Designing a minibinder against RPABC1

The target is DNA-directed RNA polymerases I, II, and III subunit RPABC1.

Target sequence: MDDEEETYRLWKIRKTIMQLCHDRGYLVTQDELDQTLEEFRAQFGDKPSEGRPRRTDLTVLVAHNDDPTDQMFVFFPEEPKVGIKTIKVYCQRMQEENITRALIVVQQGMTPSAKQSLVDMAPKYILEQFLQQELLINITEHELVPEHVVMTKEEVTELLARYKLRENQLPRIQAGDPVARYFGIKRGQVVKIIRPSETAGRYITYRLVQ

Starting binder sequence: NRFAGLSPKEARREKAIITYEKQKKATKEMIVKTKKRIARAKSSAFKRAFKRPLRAWKIRLRELIRILKRLKQ

Backbone model:
Amino acid sequence: MDDEEETYRLWKIRKTIMQLCHDRGYLVTQDELDQTLEEFRAQFGDKPSEGRPRRTDLTVLVAHNDDPTDQMFVFFPEEPKVGIKTIKVYCQRMQEENITRALIVVQQGMTPSAKQSLVDMAPKYILEQFLQQELLINITEHELVPEHVVMTKEEVTELLARYKLRENQLPRIQAGDPVARYFGIKRGQVVKIIRPSETAGRYITYRLVQ
Amino acid sequence: NRFAGLSPKEARREKAIITYEKQKKATKEMIVKTKKRIARAKSSAFKRAFKRPLRAWKIRLRELIRILKRLKQ
């Protein structure tokens, strides 16, 4: 893959990551959301074959708008298939900075032991894997994807009481669903889905993530 | 009760002020913490990664000040 093509792909991937962070409620500035390819080239370079940029140069730290202590790393490992050694390094850095959430943008995937280590560290450390291919396109821009909002436990309790429901009576969305993964919605959470309605202005549904 | 005797509109305004004051305080604290992270960062990649939220938080702090000024008029 030539440098021009790889630079374009890295720009698209990072742009999708910034949009994802914004859509999850993290503080992202408008100029970061609107970064052009030319601005990306100026900031990071256009010769990835020469290490300008290296993938690690794309590392991001974001903080939540409503709670600045709620922070997330986004890592871009250099190796195409990520092993457990790299995961342990990332976890150590997260521990040093007291950060409990991260995304890992992998080129080709993770080894089975690396995947298992992500599972083993939850719920104290939540590390999510994304293949870079998944991030070349922001799925929320290409399909009519409604707004998804994670509900607090208090909000879920109030919802269930109001409609006299048990949690297991809610419709489901799978944690592996691409939209659930985009919004970082975990198994056991309830998501409020807000759709525009031609007649009522808004149409709200609720789903349990399993 | 801080909200006793307030109209629904006045109560919403007071609750908003409390929320934004909390966010302003937390943002100031994280600006200080993030400056320390930058100073001790071991690589240029992490220095850059920490500088990003510092800039964003300074922008957010200014916004919070404007919002609070408007709400308190």

Nothing here was measured; every structure and outcome is a computed prediction.

Problem 1. In the binder's first helix, Arg37 hydrogen-bonds to target Gln71 and holds target Glu97 through packing, a salt bridge and a backbone hydrogen bond. What does the mutation Arg37 to His do?

Solution. It scores far below the starting design and is dropped. No reliable bound arrangement emerges. Histidine is shorter and mostly uncharged, so it probably cannot replace the ion pair with Glu97.

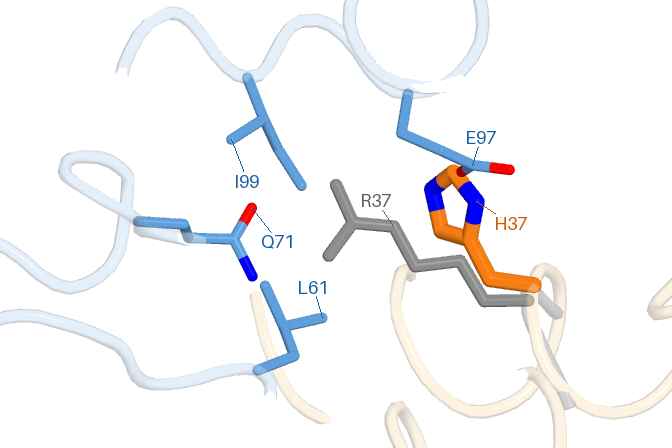
Arg37 to His, with the old side chain gray, the new one orange, and target Leu61, Gln71, Glu97 and Ile99 blue. Dashes in these pictures mark polar contacts in a single prediction; the description keeps to bonds found in a majority of the models.

Problem 2. In the binder's second helix, Trp57 rests on target Ala63 and Pro68, while Ile59 grazes target Thr29. How do Trp57 to Val and Ile59 to Arg fare together?

Solution. The pair is predicted to weaken binding. Val57 only brushes target Leu27, Ala63 and Pro68, and Arg59 still grazes Thr29. Valine's poor fit to helices or the added charge could be responsible, but this trial cannot separate them.

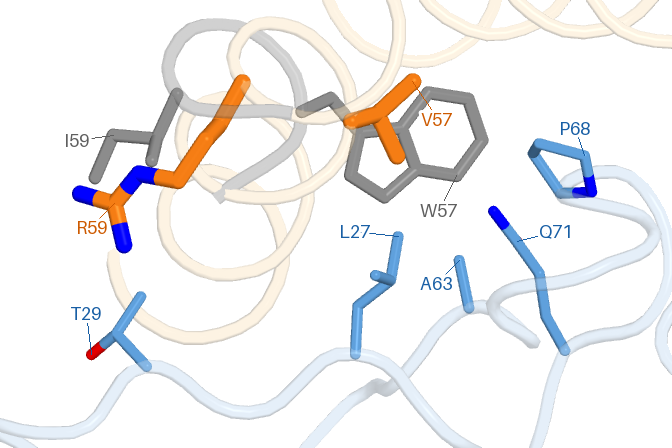
Trp57 to Val and Ile59 to Arg, near target Leu27, Thr29, Ala63 and Pro68.

Problem 3. Binder Lys33 lightly touches target Glu97, one helical turn from Arg37 and its bonds to Glu97 and Gln71. What follows from Lys33 to Tyr with Arg37 to Asn?

Solution. The variant scores far below the start and cannot be placed confidently on the target. Losing positive charge near Glu97 is a plausible cause, though either mutation may contribute.

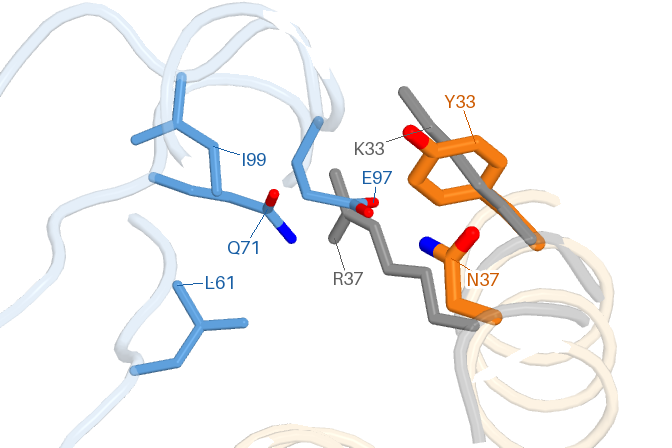
Lys33 to Tyr and Arg37 to Asn, near target Gln71 and Glu97.

Problem 4. On the second helix, Arg52 forms a salt bridge with target Glu32 and hydrogen-bonds to the backbone of target Leu27 and Leu61. Its neighbour Pro53 lies against Leu61. What about Arg52 to Phe with Pro53 to Trp?

Solution. Binding is predicted to weaken greatly, and the modelled complex is too uncertain to interpret. Phenylalanine cannot make arginine's polar bonds, and tryptophan may be too bulky here.

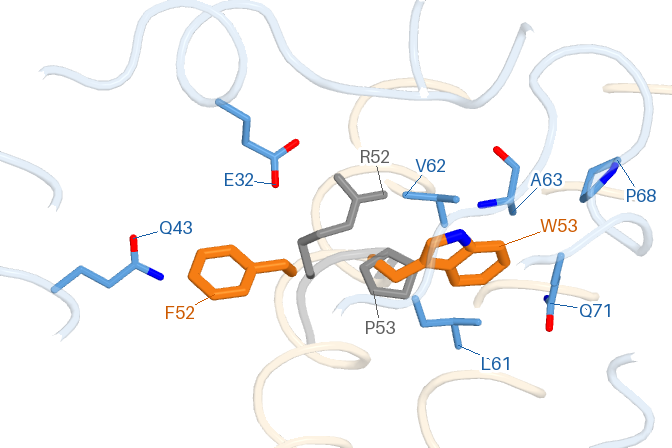
Arg52 to Phe and Pro53 to Trp, overlaid on the earlier design's pose near target Glu32, Leu61, Val62 and Ala63.

Problem 5. Also on the second helix, Phe46 sits against target Phe73, Phe75 and Arg93, and Arg55 forms a salt bridge with target Asp31. What happens with Phe46 to Tyr and Arg55 to Lys?

Solution. The variant scores about level with the start, which remains the best design so far. Tyr46 keeps the same partners, while Lys55 scarcely reaches Asp31. Binder Arg48 and Ala49 gain packing against target Phe44 and Val60, respectively. Keeping both the ring and the charge may explain the tolerance.

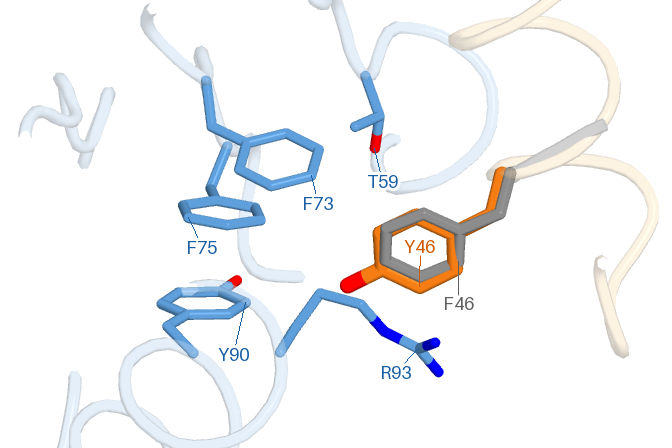
Phe46 to Tyr, among target Thr59, Phe73, Phe75, Tyr90 and Arg93.

Problem 6. Binder Arg52 ties target Glu32 to the nearby target backbone, and Arg55 pairs with target Asp31. How does the design respond to Arg52 to Tyr with Arg55 to Gln?

Solution. It scores below the start. Tyr52 leans on target Met18 and Glu32 and hydrogen-bonds to the backbone of Thr29, while Gln55 finds no lasting partner. The new contacts apparently fail to replace what the arginines supplied.

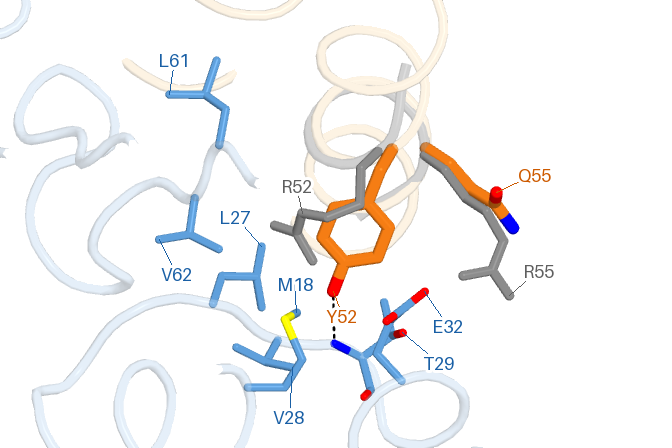
Arg52 to Tyr and Arg55 to Gln, near target Met18, Thr29 and Glu32.

Problem 7. Binder Lys33 makes only glancing contact with target Glu97. What does Lys33 to Arg do?

Solution. Predicted binding is essentially unchanged, and the mutation is not kept. Arg33 makes no persistent contact with the target, suggesting that this position is peripheral.

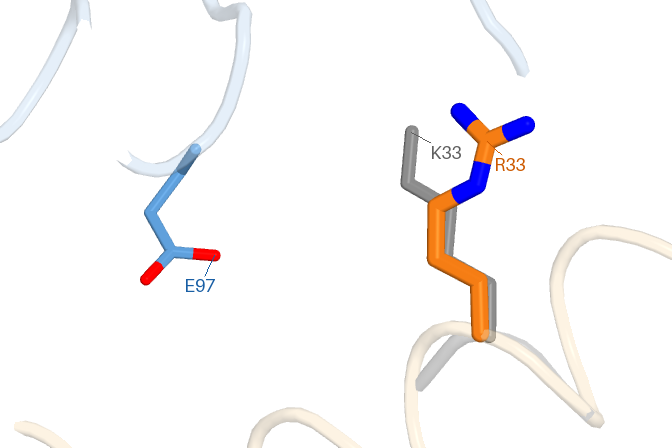
Lys33 to Arg, beside target Glu97.

Problem 8. Binder Arg52 bonds to target Glu32 and the backbone of Leu27 and Leu61. What is the effect of Arg52 to Lys?

Solution. This mutation is predicted to weaken binding sharply. Lys52 still touches Glu32 and hydrogen-bonds to target Gln43, but it loses the salt bridge and backbone bonds and lies near the like charge of target Arg14. The site seems to need arginine's branched guanidinium group, which can donate hydrogen bonds in several directions.

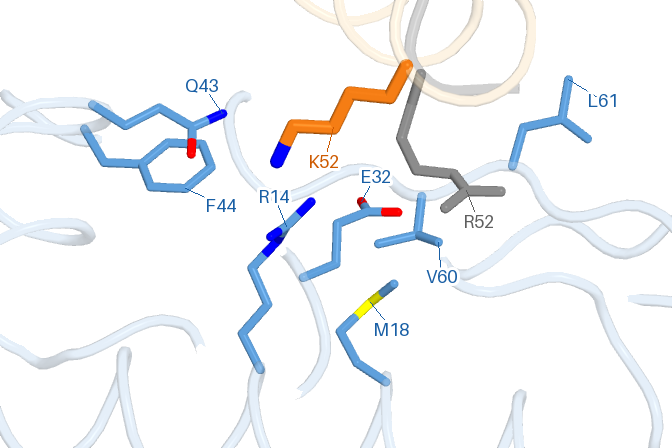
Arg52 to Lys, among target Arg14, Glu32, Gln43 and Leu61.

Problem 9. Binder Arg55 forms a salt bridge with target Asp31. What does Arg55 to Lys do alone?

Solution. It scores about the same as the start and is set aside. Lys55 only brushes Asp31, so this salt bridge probably contributes little.

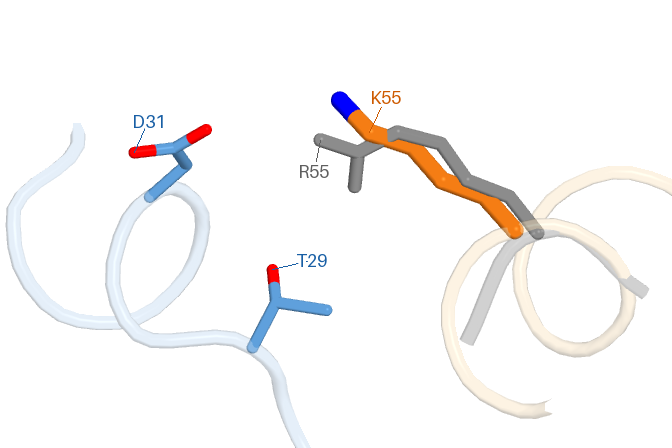
Arg55 to Lys, beside target Thr29 and Asp31.

Problem 10. What if the same partner of target Asp31 becomes aromatic, through Arg55 to Tyr?

Solution. Predicted binding holds steady, leaving the start as the best design so far. Tyr55 lies against target Thr29 and hydrogen-bonds to Asp31, while binder Arg48 and Arg52 add packing against target Phe44 and Met18, respectively. A charge at position 55 appears optional.

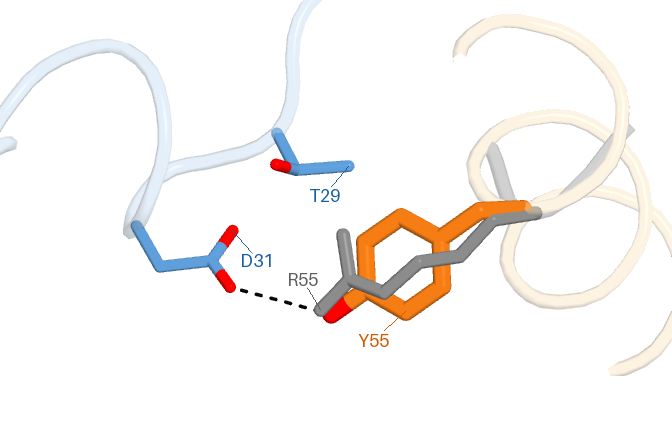
Arg55 to Tyr, beside target Thr29 and Asp31.

Problem 11. Binder Phe46 contacts target Phe73, Phe75 and Arg93, and Pro53 rests on target Leu61. What comes of Phe46 to Tyr with Pro53 to Leu?

Solution. The pair scores far above the start, and both mutations are carried forward. Tyr46 adds target Thr59 to its partners, and Leu53 spans target Leu61 and Val62. Binder Ala49, Trp57 and Ile59 gain packing against target Val60, Leu27 and Thr29, respectively. Leucine offers more nonpolar surface and restores the backbone hydrogen-bond donor that proline lacks, perhaps seating the helix better. The level result with Tyr46 in trial 5 fits that reading, but Leu53 is not tested alone, so the gain belongs to the pair.

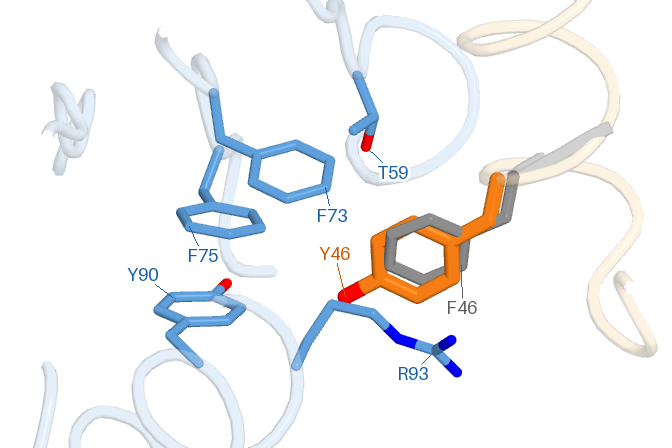
Phe46 to Tyr, with target Thr59, Phe73, Phe75 and Arg93.

Problem 12. In the best design so far, Arg48 touches target Phe44 and bonds to both the side chain and backbone of target Asp57. Arg55 still pairs with target Asp31. What do Arg48 to Gln and Arg55 to Lys do?

Solution. The variant scores about level and is not kept. Neither new residue holds on to the target, so both salt bridges look dispensable. Shifts elsewhere may compensate: binder Gln23 meets target Asp66 and binder Arg52 meets target Val60, although Trp57 loses its packing against target Leu27.

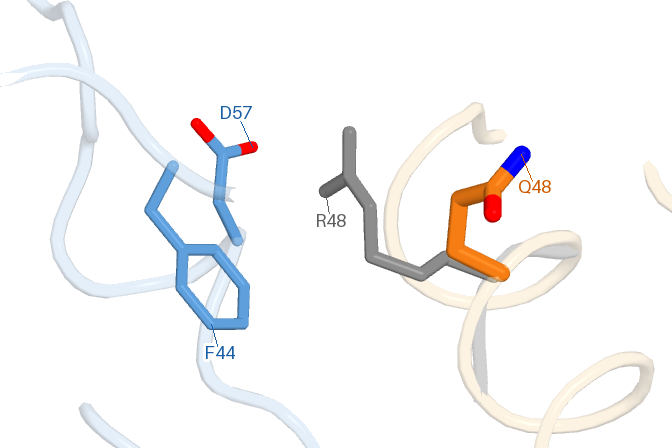
Arg48 to Gln, near target Phe44 and Asp57.

Problem 13. Binder Leu53 covers target Leu61 and Val62, while Arg55 pairs with target Asp31. How does Leu53 to Arg with Arg55 to Tyr fare?

Solution. It scores far below the best design so far. Arg53 bonds to target Glu32 and the backbone of Leu27 and Leu61, the partners of binder Arg52, while Tyr55 has no stable contact. The binder shifts, losing the backbone bonds from Arg52 to target Leu27 and from Arg48 to target Asp57, along with Ala49's packing against target Val60. Since Tyr55 alone is tolerated in the starting design, competition between the adjacent arginines is the likelier cause.

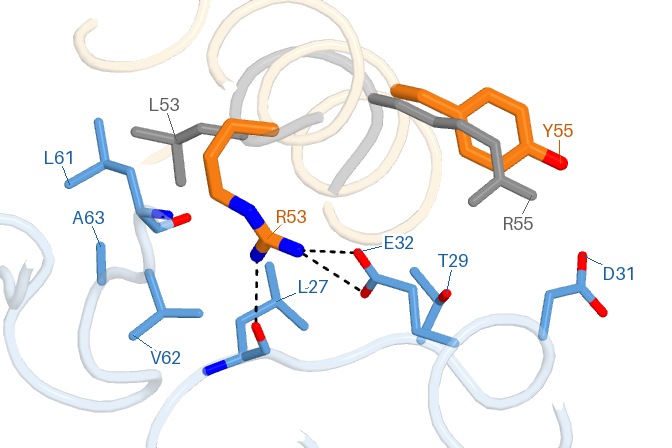
Leu53 to Arg and Arg55 to Tyr, near target Leu27, Asp31, Glu32 and Leu61.

Problem 14. Ala26, in the binder's first helix, lies against target Pro68, and Arg55 pairs with target Asp31. What happens with Ala26 to Gly and Arg55 to Tyr?

Solution. Predicted binding hardly moves, and neither mutation is kept. Gly26 just grazes Pro68, Tyr55 rests on target Thr29, and binder Leu53 gains target Ala63. Small losses and gains may cancel.

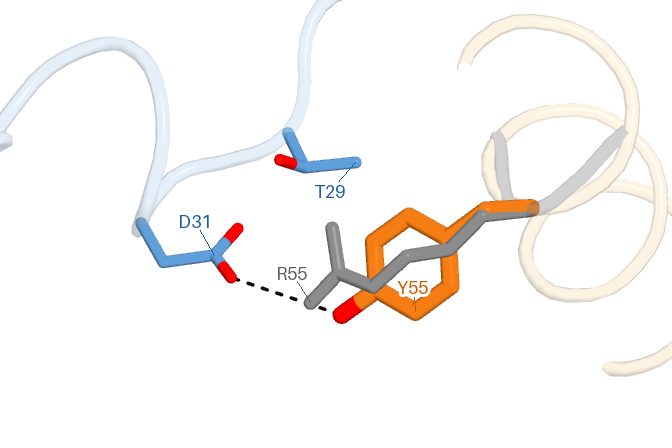
Arg55 to Tyr, with target Thr29 and Asp31.

Problem 15. Binder Trp57 lies against target Leu27, Ala63 and Pro68. What does Trp57 to Leu do?

Solution. It is predicted to strengthen binding and joins the best design so far. Leu57 only skims those residues. Binder Gln23 and Leu53 gain packing against target Asp66 and Ala63, while binder Phe50 and Ala56 lose theirs against target Phe73 and Leu27. These contacts do not clearly explain the gain. Perhaps a smaller residue lets the binder settle, provided it suits a helix, as leucine does better than valine.

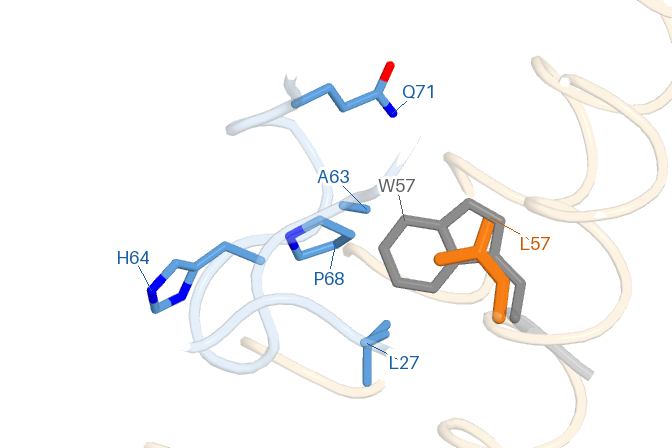
Trp57 to Leu, near target Leu27, Ala63 and Pro68.

Problem 16. Binder Ala26 touches target Pro68, and Lys33 now has no regular partner. What follows from Ala26 to Leu with Lys33 to Leu?

Solution. The variant scores on a par with the best design so far and is set aside. Leu26 reaches target Pro68 and Thr69, while Leu33 stays unengaged. Extra nonpolar bulk by this loop seems to add little.

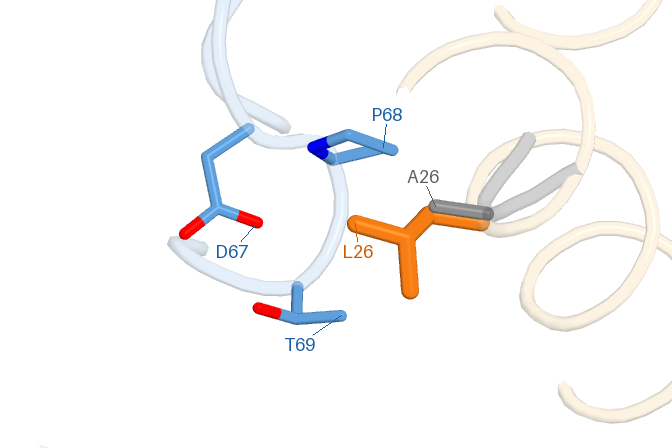
Ala26 to Leu, beside target Asp67, Pro68 and Thr69.

Problem 17. Met30, in the binder's first helix, rests on target Pro68, Thr69 and Gln71. What is the effect of Met30 to Glu?

Solution. No clear change in binding is predicted, so methionine stays. Glu30 still packs against Pro68 and Thr69 and hydrogen-bonds to Gln71. This partly polar surface apparently accepts either side chain.

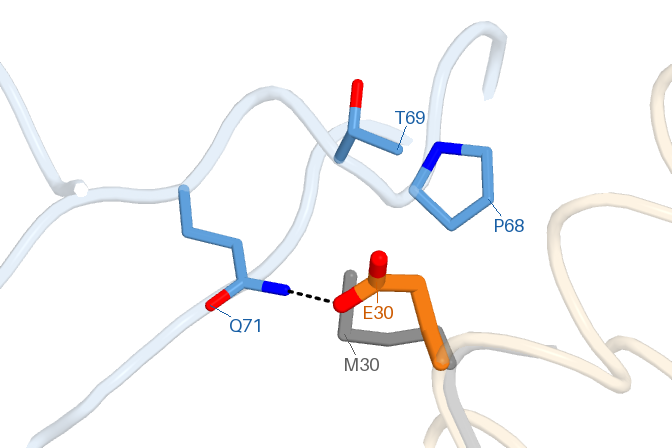
Met30 to Glu, beside target Pro68, Thr69 and Gln71.

Problem 18. Binder Arg37 bonds to target Gln71 and to the side chain and backbone of target Glu97. How does Arg37 to Lys fare?

Solution. It scores about the same and is not adopted. Lys37 loses the Gln71 bond but keeps the interactions with Glu97. Taken with the histidine result, this suggests that a long, positive side chain reaching Glu97 is what matters.

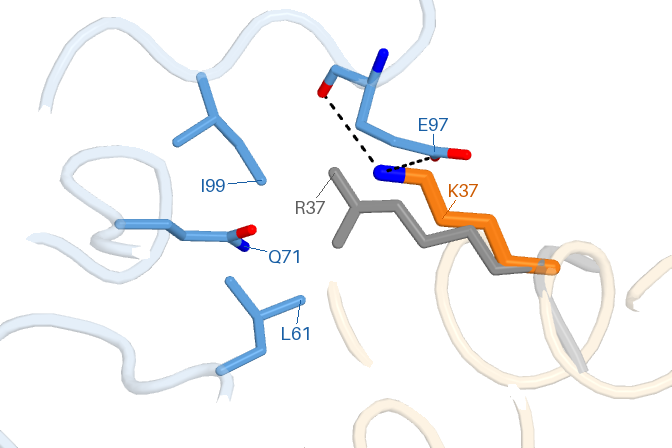
Arg37 to Lys, near target Gln71 and Glu97.

The overall best design comes from trial 15. It carries Phe46 to Tyr, Pro53 to Leu and Trp57 to Leu, scores far above the start, and has a confidently predicted interface.

Final binder sequence: NRFAGLSPKEARREKAIITYEKQKKATKEMIVKTKKRIARAKSSAYKRAFKRLLRALKIRLRELIRILKRLKQ

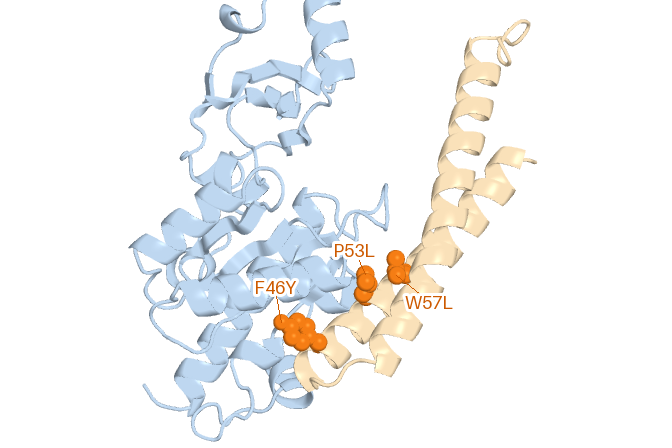
The final complex, with the target pale blue, the binder pale orange, and side chains that differ from the start as orange spheres.

The predictions favor a binder with two positive anchors. Position 52 calls for arginine, which engages target Glu32 and the backbone of Leu27 and Leu61 at once. Position 37 accepts arginine or lysine to reach target Glu97.

They also favor nonpolar packing along the second helix. Leu53 covers the target strand from Leu61 to Ala63, and is favored together with Tyr46, whose ring lies against target Phe73, Phe75 and Arg93. Binder Ala49 and Phe50 fill the space between them, though neither is varied. At position 57, leucine is preferred to tryptophan despite its lighter contact. Binder positions 26, 30, 33, 48 and 55 each tolerate some change with no predicted gain.

The changes to avoid are replacing Arg52, even with lysine, putting a short, neutral residue at 37, and probably placing a competing arginine at 53. Tryptophan at 53, valine at 57 and arginine at 59 also deserve caution, although each is predicted to weaken binding only as part of a pair.